# A nanobody against a ribbon-helix-helix protein

A phenylalanine is the only aromatic residue at this site, set among small hydrophobic side chains and bordered by charged ones. It belongs to the target, a ribbon-helix-helix domain-containing protein from Alphaproteobacteria. All structures and binding changes described here were predicted by computation, and none was observed at the bench.

Target sequence: MIRKHSVSLHGHRTSFSLEDDFYTELTRIADARDLSLAALIAEIDDARDGEINLSSAIRLFVLAEVKARR

Starting nanobody: QVQLVETGGGLVQAGGSLRLSCAASGSISRVNVMGWFRQAPGKEREFVATIVPIFGKTYYADSVKGRFTISRDNGKNMVYLQMHSLKPEDTAIYYCAASGGLRQEEPEYFDYWGQGTQVTVSS

The two are predicted to dock like this:
């Protein structure tokens, strides 16, 4: 199921849409890195630098992390 | 644990060119950012260039834009820094660095470092 989420990034409310499994993985990655979810998303947002939409950047990051696991 | 080994440093005349290479080994699948930093005598380590492969993005310090190009060999564990129009102020030890995070410019966010390779640009 895809759900809309909101997060505060650099003082602005930003929305993104993620499938539940991607959101669960993103949360687990943030926890493993000792980061808040907002902090991890801010890092993804800064690294994409506006080239791809935020939801797509998050999905690509999660995919890369799952492939690299272990 | 990621190991990084730099090659390609040396002495070059001002206006010349040099290509640095960084070979990565170990648990490289967890690396999200790779790049180059440099440290001149008496100065702090400073950002030169980084690449974020999952987004296809490259980042450069203002002082090197238009002169330096960072690249990565897809399917190989190599990162390159092609340097053109070198100036005496580019003289420094150049370090390859890698991170599992996504920050691109601050040395304190990089987890893995090579031993460094000396670049000396004579006037």
């Amino acid at each position: 199921m895809i759900r809309k989420h909101s997060v505060s990034l650099h003082g602005h409310r930003t929305s993104f849409s993620l499938e539940d499994d991607f959101y669960t993985e993103l949360t687990r990655i943030a926890d493993a890195r000792d980061l808040s979810l907002a902090a991890l998303i801010a890092e993804i947002d800064d690294a994409r630098d506006g080239e791809i939409n935020l939801s797509s950047a998050i999905r690509l990051f999660v995919l890369a992390e799952v492939k690299a696991r272990r | 644990q990621v190991q990084l080994v730099e090659t390609g440093g040396g002495l070059v005349q001002a206006g010349g060119s040099l290509r640095l290479s960084c070979a990565a080994s170990g648990s490289i699948s967890r690396v999200n950012v790779m790049g180059w930093f440099r440290q001149a005598p008496g100065k702090e380590r400073e950002f030169v260039a980084t690449i974020v492969p999952i987004f296809g993005k490259t980042y450069y310090a203002d002082s090197v834009k238009g002169r330096f190009t960072i690249s990565r060999d897809n399917g190989k564990n190599m990162v390159y820094l092609q340097m053109h129009s070198l100036k005496p102020e580019d003289t420094a030890i150049y370090y390859c660095a890698a991170s599992g995070g996504l920050r691109q410019e601050e040395p304190e966010y990089f987890d893995y470092w090579g031993q460094g390779t000396q670049v000396t640009v004579s006037s």

Numbering runs sequentially along each chain and follows no antibody scheme. Each mutant was built on the incumbent, the best design so far, and compared with it. Mutations always refer to the binder.

## The hydrophobic patch and its rim

In the starting model, the binder's I54 (CDR2) rested on that phenylalanine, target F61. Binder L102 (CDR3) lay against target E43, I44, A47 and F61, and binder F55 (CDR2) covered target I44, A47, R48, I52 and A57. Polar contacts from all three CDRs surrounded this patch.

The pair I54→V and L102→E was predicted to weaken the interaction with the target. The mutant could not be placed reliably. Both original side chains had touched target F61. Valine shortened one, while glutamate put a negative charge into a greasy patch beside target E43, and either could have been responsible.

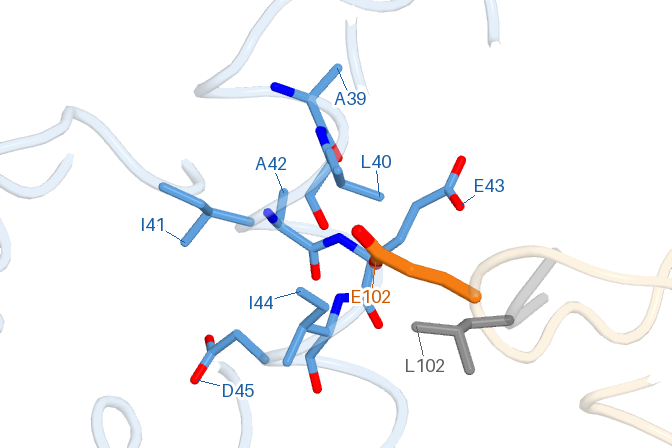
L102→E overlaid on the incumbent's pose near target L40, E43 and I44, with the old side chain gray, the new one orange and target residues blue. Only one of the repeated predictions is pictured each time, with dashes for its possible hydrogen bonds; a bond that most other predictions lack is treated as absent in the text.

Judged against the incumbent, the modelled hold of S29→A with G101→S was neither firmer nor looser. In CDR1, alanine leaned on target A68 as serine had, and position 101 in CDR3 still only grazed target R33. Neither mutation was kept.

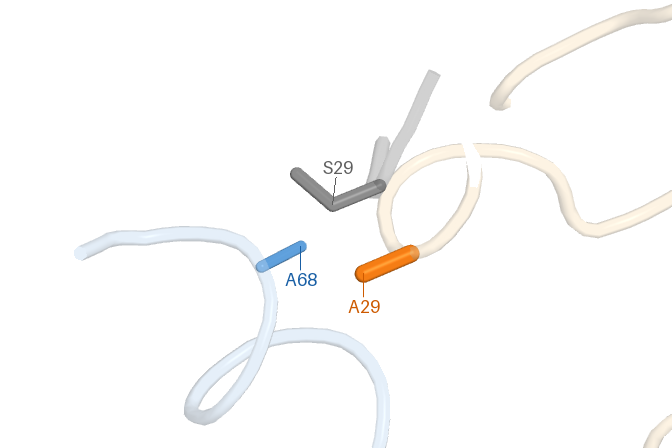
S29→A beside target A68.

The K57→R mutant was expected to bind about as tightly as the incumbent. This CDR2 lysine had formed salt bridges with D49 and E51 in a target loop, whereas arginine simply lay against D49. Those particular bridges therefore seemed dispensable, at least with a positive residue still present. Lysine stayed.

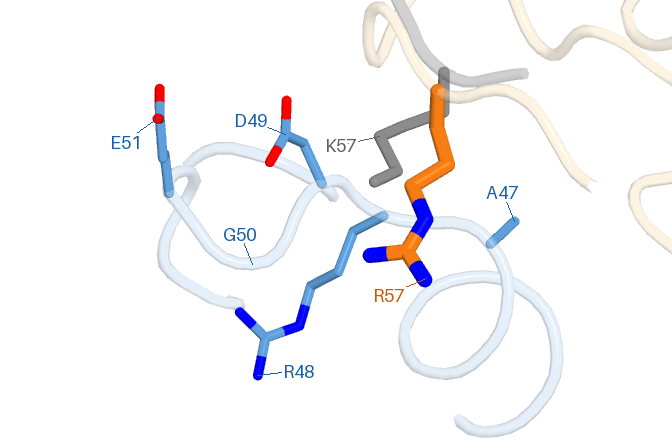
K57→R beside target R48, D49 and E51.

## CDR2 and the neighboring loops

The main point about F55→I was that it weakened the predicted interaction. Phenylalanine had spanned the surface from target I44 and A47 to I52 and A57, but with isoleucine no dependable pose emerged. A smaller, branched side chain probably could not fill the space of the flat ring.

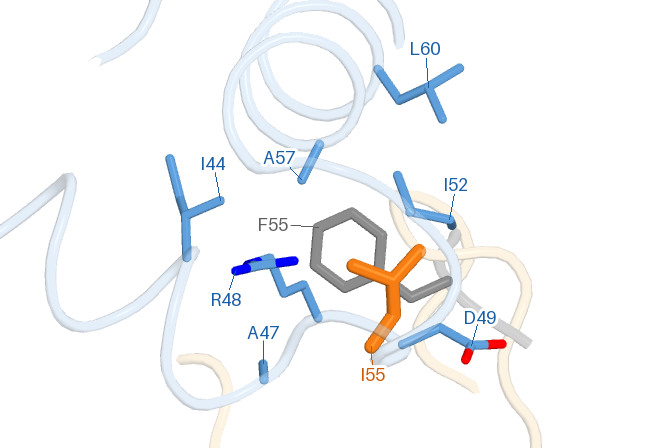
F55→I among target I44, A47, R48, I52 and A57.

Relative to the incumbent, K57→W with Y59→E gave a looser computed hold. Binder K57 had paired with the acidic loop, and Y59, also in CDR2, had hydrogen-bonded to the backbone of target A47. The mutant's placement was uncertain. Removing a positive charge and adding a negative one near target D46 and D49 was a plausible cause.

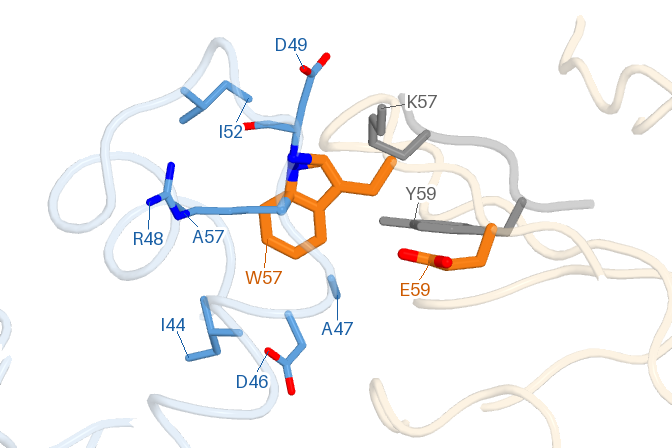
K57→W and Y59→E near target D46, A47, R48 and D49.

Combining I54→V with Q104→A gave a mutant predicted to bind less tightly, and it had no convincing pose. Binder Q104 in CDR3 had only brushed target D46 and A47, while I54 had sat on target F61. Suspicion fell on the shorter valine, present in an earlier weakened mutant too, although it was never tested alone.

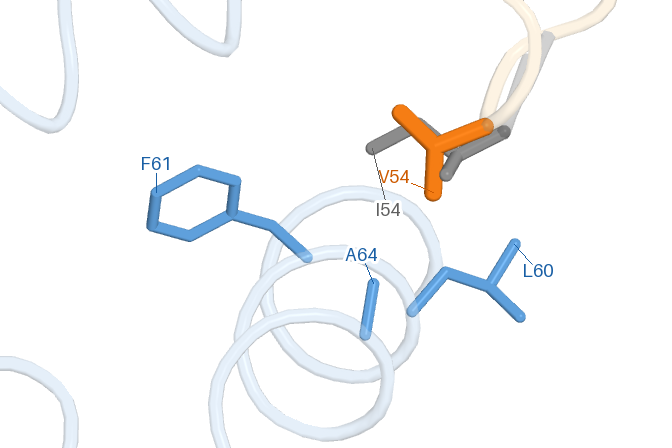
I54→V near target L60, F61 and A64.

Together, G100→I and L102→W weakened the modelled interaction. The backbone of G100 in CDR3 had hydrogen-bonded to target R33, and L102 had fitted against the hydrophobic patch. The mutant found no clear position. Tryptophan may have been too bulky for the leucine's place, but its effect could not be separated from that of the isoleucine.

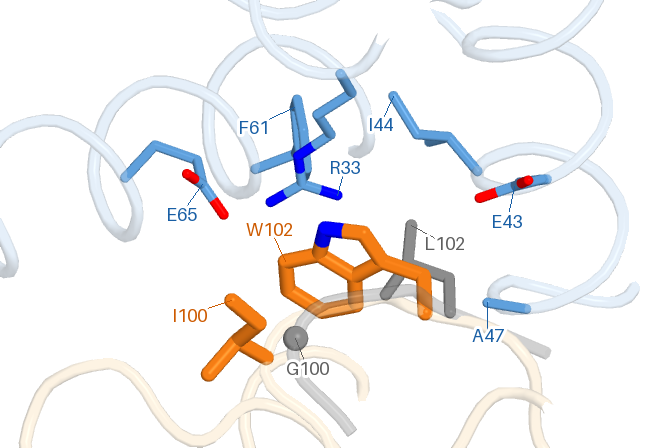
G100→I and L102→W near target R33, E43, I44 and F61.

With S29→I and F55→I, the predicted hold was looser than the incumbent's. Serine had touched target A68 and the ring had covered the patch, but the new contacts could not be resolved. Since F55→I had done the same alone, the result said little about position 29.

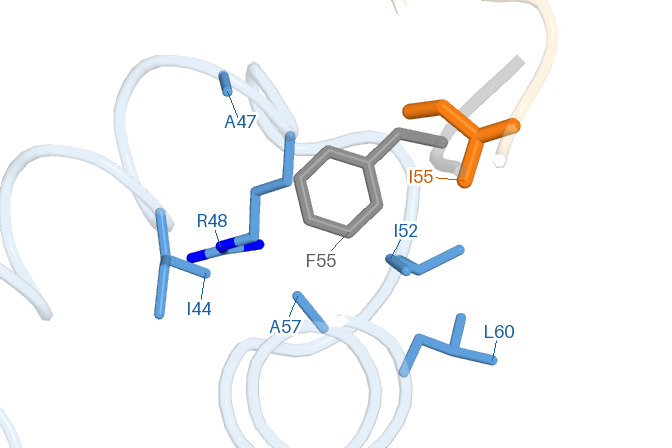
F55→I overlaid on the incumbent's pose among target I44, A47, I52 and A57.

## CDR1 and the target's last helix

The mutant carrying R30→E and N32→V was computed to bind less tightly. In CDR1, R30 had rested on target A68 close to the like-charged target R33, and N32 had hydrogen-bonded to target E65. No trustworthy complex resulted. Glutamate might have eased the repulsion from R33, but it added an acid near E65, and valine's side chain could not replace the hydrogen bond.

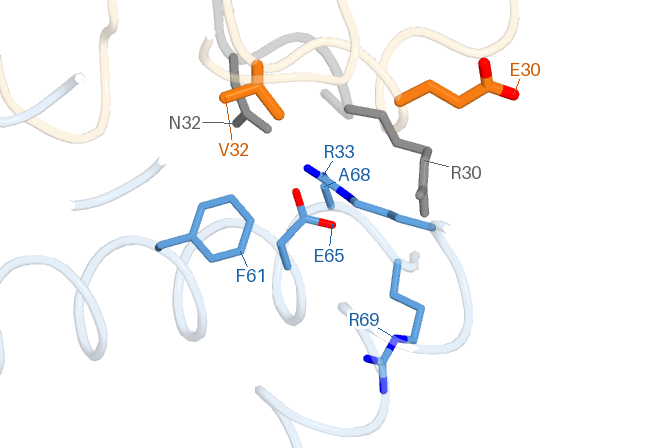
R30→E and N32→V near target R33, E65 and A68.

The net effect of F55→V with K57→F was a weaker predicted interaction, without a settled pose. The pair removed both the ring that covered the patch and the charge facing target D49 and E51. A phenylalanine two positions along evidently did not compensate.

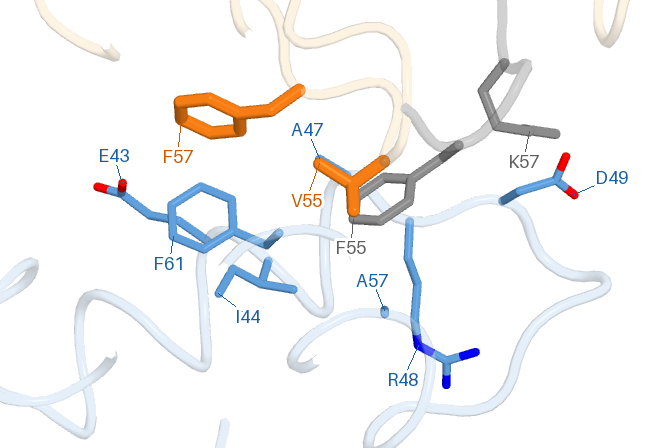
F55→V and K57→F near target I44, A47, R48 and D49.

Set against the incumbent, S29→L with K57→R had a firmer modelled hold. Leucine took serine's place on target A68. Arginine traded the lysine's salt bridges for contact with target R48 and D49 and a hydrogen bond to the R48 backbone. Binder I54 also reached target A64, while binder R30 left A68. Because K57→R alone had been neutral, the more hydrophobic leucine probably contributed, by itself or together with the arginine. This mutant became the incumbent.

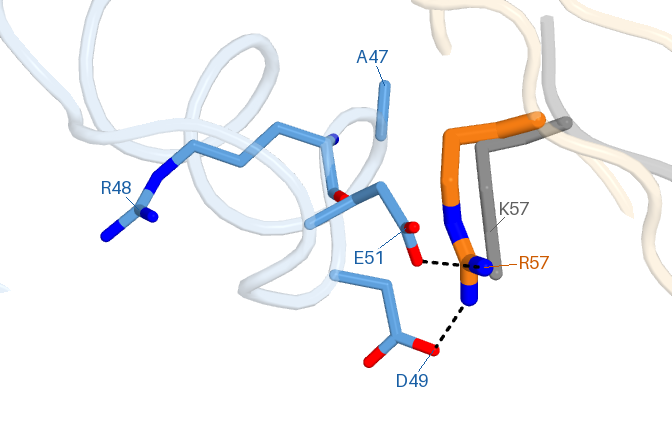
K57→R beside target A47, R48, D49 and E51.

The N32→R mutant was predicted to bind far more tightly than that incumbent. Asparagine had offered a hydrogen bond to target E65. Arginine made a salt bridge there, lay along target A64 and hydrogen-bonded to its backbone. Its length and charge apparently outweighed the nearness of target R33, as well as the loss of binder I54's contact with A64 and binder R57's with R48. The mutation was carried forward.

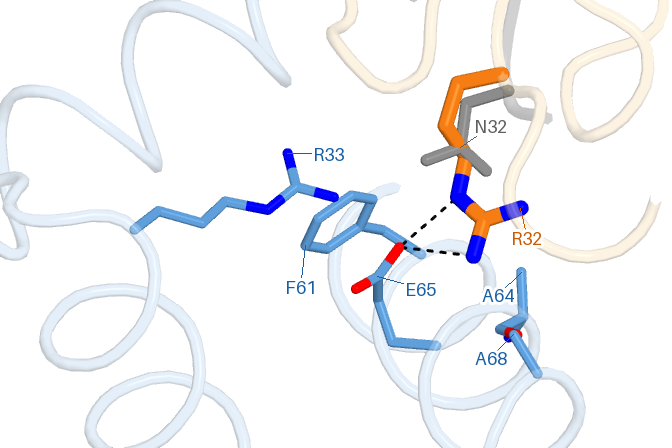
N32→R among target R33, A64 and E65.

Taken together, R32→Y and Q104→R greatly weakened the computed interaction and left the pose in doubt. Tyrosine could not reproduce the salt bridge to target E65, which seemed the likelier cause because binder Q104 had only skimmed target A47. A contribution from the new arginine was not excluded.

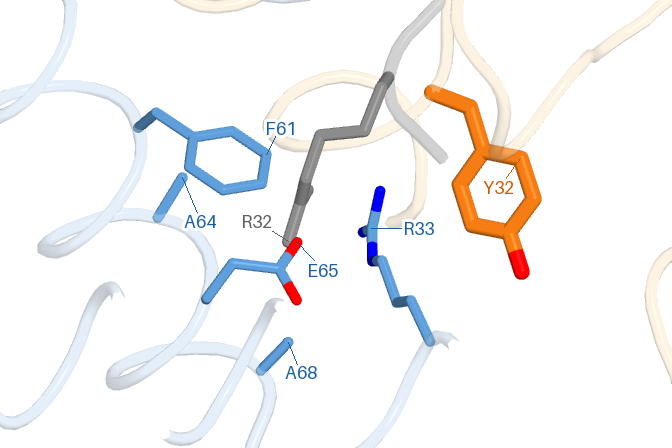
R32→Y overlaid on the incumbent's pose near target R33, A64 and E65.

## The CDR2 tip and CDR3

Compared with the incumbent, F55→M had a much looser predicted hold. The ring by now touched target L60 as well as its original partners, but the methionine mutant could not be positioned with confidence. As with isoleucine, hydrophobicity seemed insufficient without the ring's shape.

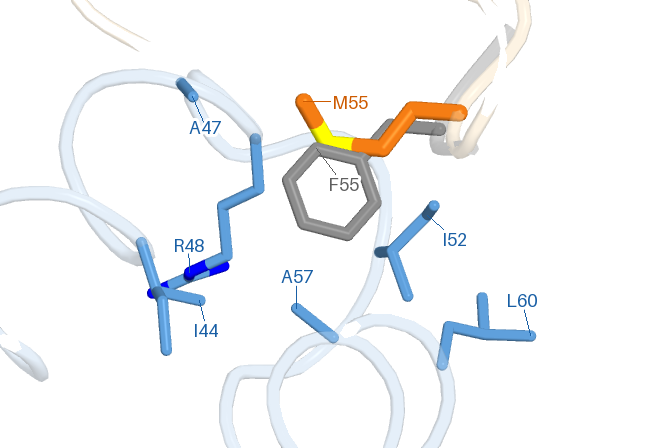
F55→M overlaid on the incumbent's pose among target I44, I52, A57 and L60.

The F55→Y and R57→M mutant was expected to bind far less tightly, and its geometry was unresolved. Tyrosine kept the ring but brought a hydroxyl to a largely nonpolar surface. Methionine removed the salt bridge that R57 had been making with target D49. Either could explain the loss.

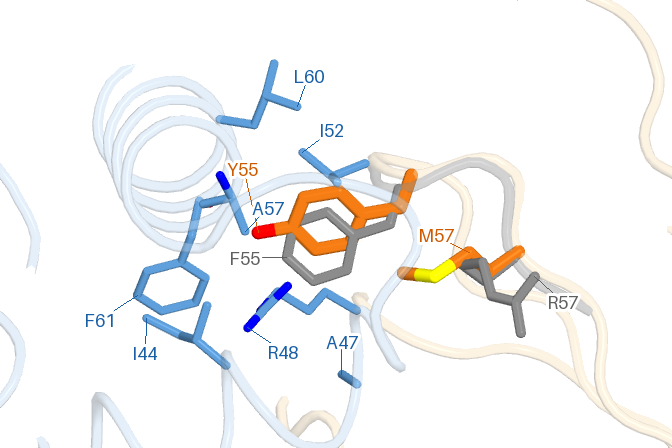
F55→Y and R57→M overlaid on the incumbent's pose near target I44, R48, I52 and L60.

On its own, I54→F sharply weakened the modelled interaction. Isoleucine had fitted against target F61, while phenylalanine yielded no credible pose. Along with the valine mutants, this suggested a space closely matched to isoleucine.

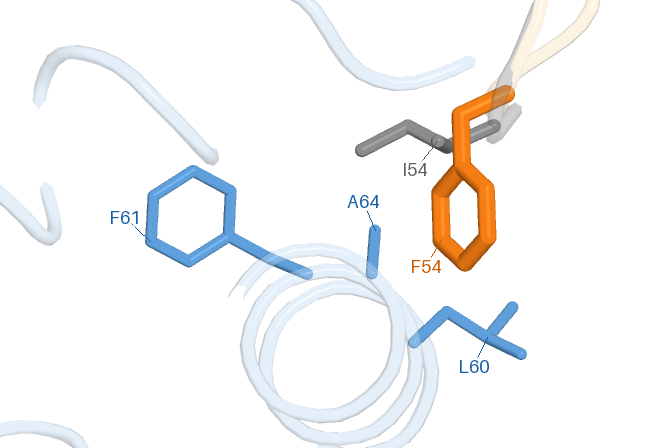
I54→F near target L60, F61 and A64.

Next to the incumbent, G100→F with Q104→A had a firmer predicted hold. Position 100 kept its backbone hydrogen bond to target R33, and alanine gave up the glutamine's faint contact with target A47. Elsewhere, binder R57 gained hydrogen bonds to the backbone of target D46 and R48. Binder R103 regained a salt bridge to target E43 that it had made at the start, while losing its packing there, and binder Y59 lost its bond to target A47. Neither new side chain made a steady target contact, so the contacts did not explain the gain directly. Both mutations were kept.

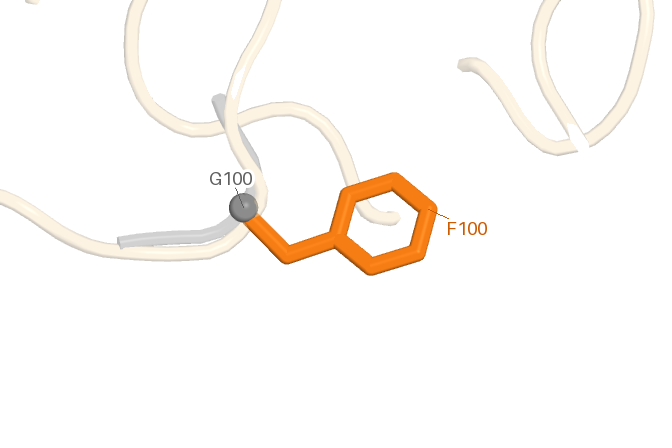
G100→F, with no target residue close enough to be drawn.

The F55→D and Y59→M mutant was computed to bind far less tightly, and it lacked a reliable pose. Aspartate put a small, charged group where the ring had covered target I44, I52 and L60. Methionine removed the tyrosine's hydrogen bond, by then made to the backbone of target D46. The aspartate was the stronger suspect, given the other results at position 55.

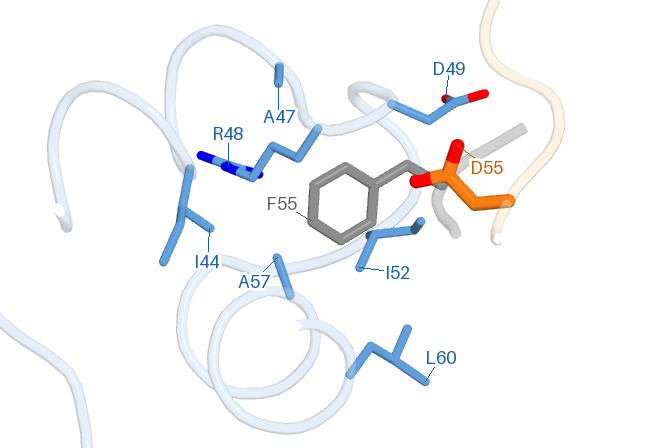
F55→D overlaid on the incumbent's pose among target I44, D49, I52 and L60.

## The assembled interface

The best design carried S29→L, N32→R, K57→R, G100→F and Q104→A. Its interface was modelled with confidence, and it was predicted to bind far more tightly than the starting nanobody.

Final nanobody: QVQLVETGGGLVQAGGSLRLSCAASGSILRVRVMGWFRQAPGKEREFVATIVPIFGRTYYADSVKGRFTISRDNGKNMVYLQMHSLKPEDTAIYYCAASFGLRAEEPEYFDYWGQGTQVTVSS

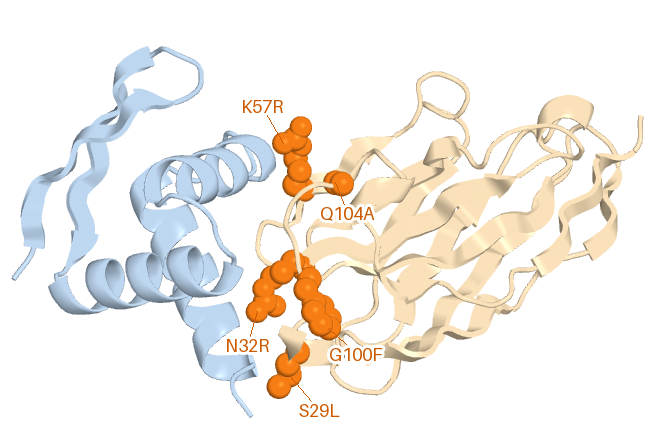
The final complex, with the target pale blue, the binder pale orange and the side chains that differ from the start as orange spheres.

## What the target wants

The predictions favored a closely fitted hydrophobic core: binder F55 across target I44, A47, I52, A57 and L60, with binder I54 and L102 against target F61. Every mutant that altered one of these fared worse, although L102 was only changed alongside other residues.

At the rim, they favored long, positive side chains. The clearest case was binder R32, reaching target E65 and the A64 backbone. Binder position 57 suited lysine or arginine beside the acidic loop, and the best design retained Y59 on the target's backbone and R103 opposite target E43. Leucine at binder position 29 suited target A68, while F100 and A104 were supported only as a pair.

The changes to avoid, on these predictions, were resizing the core side chains, putting charge among them, and removing the positive residues that faced the target's acids.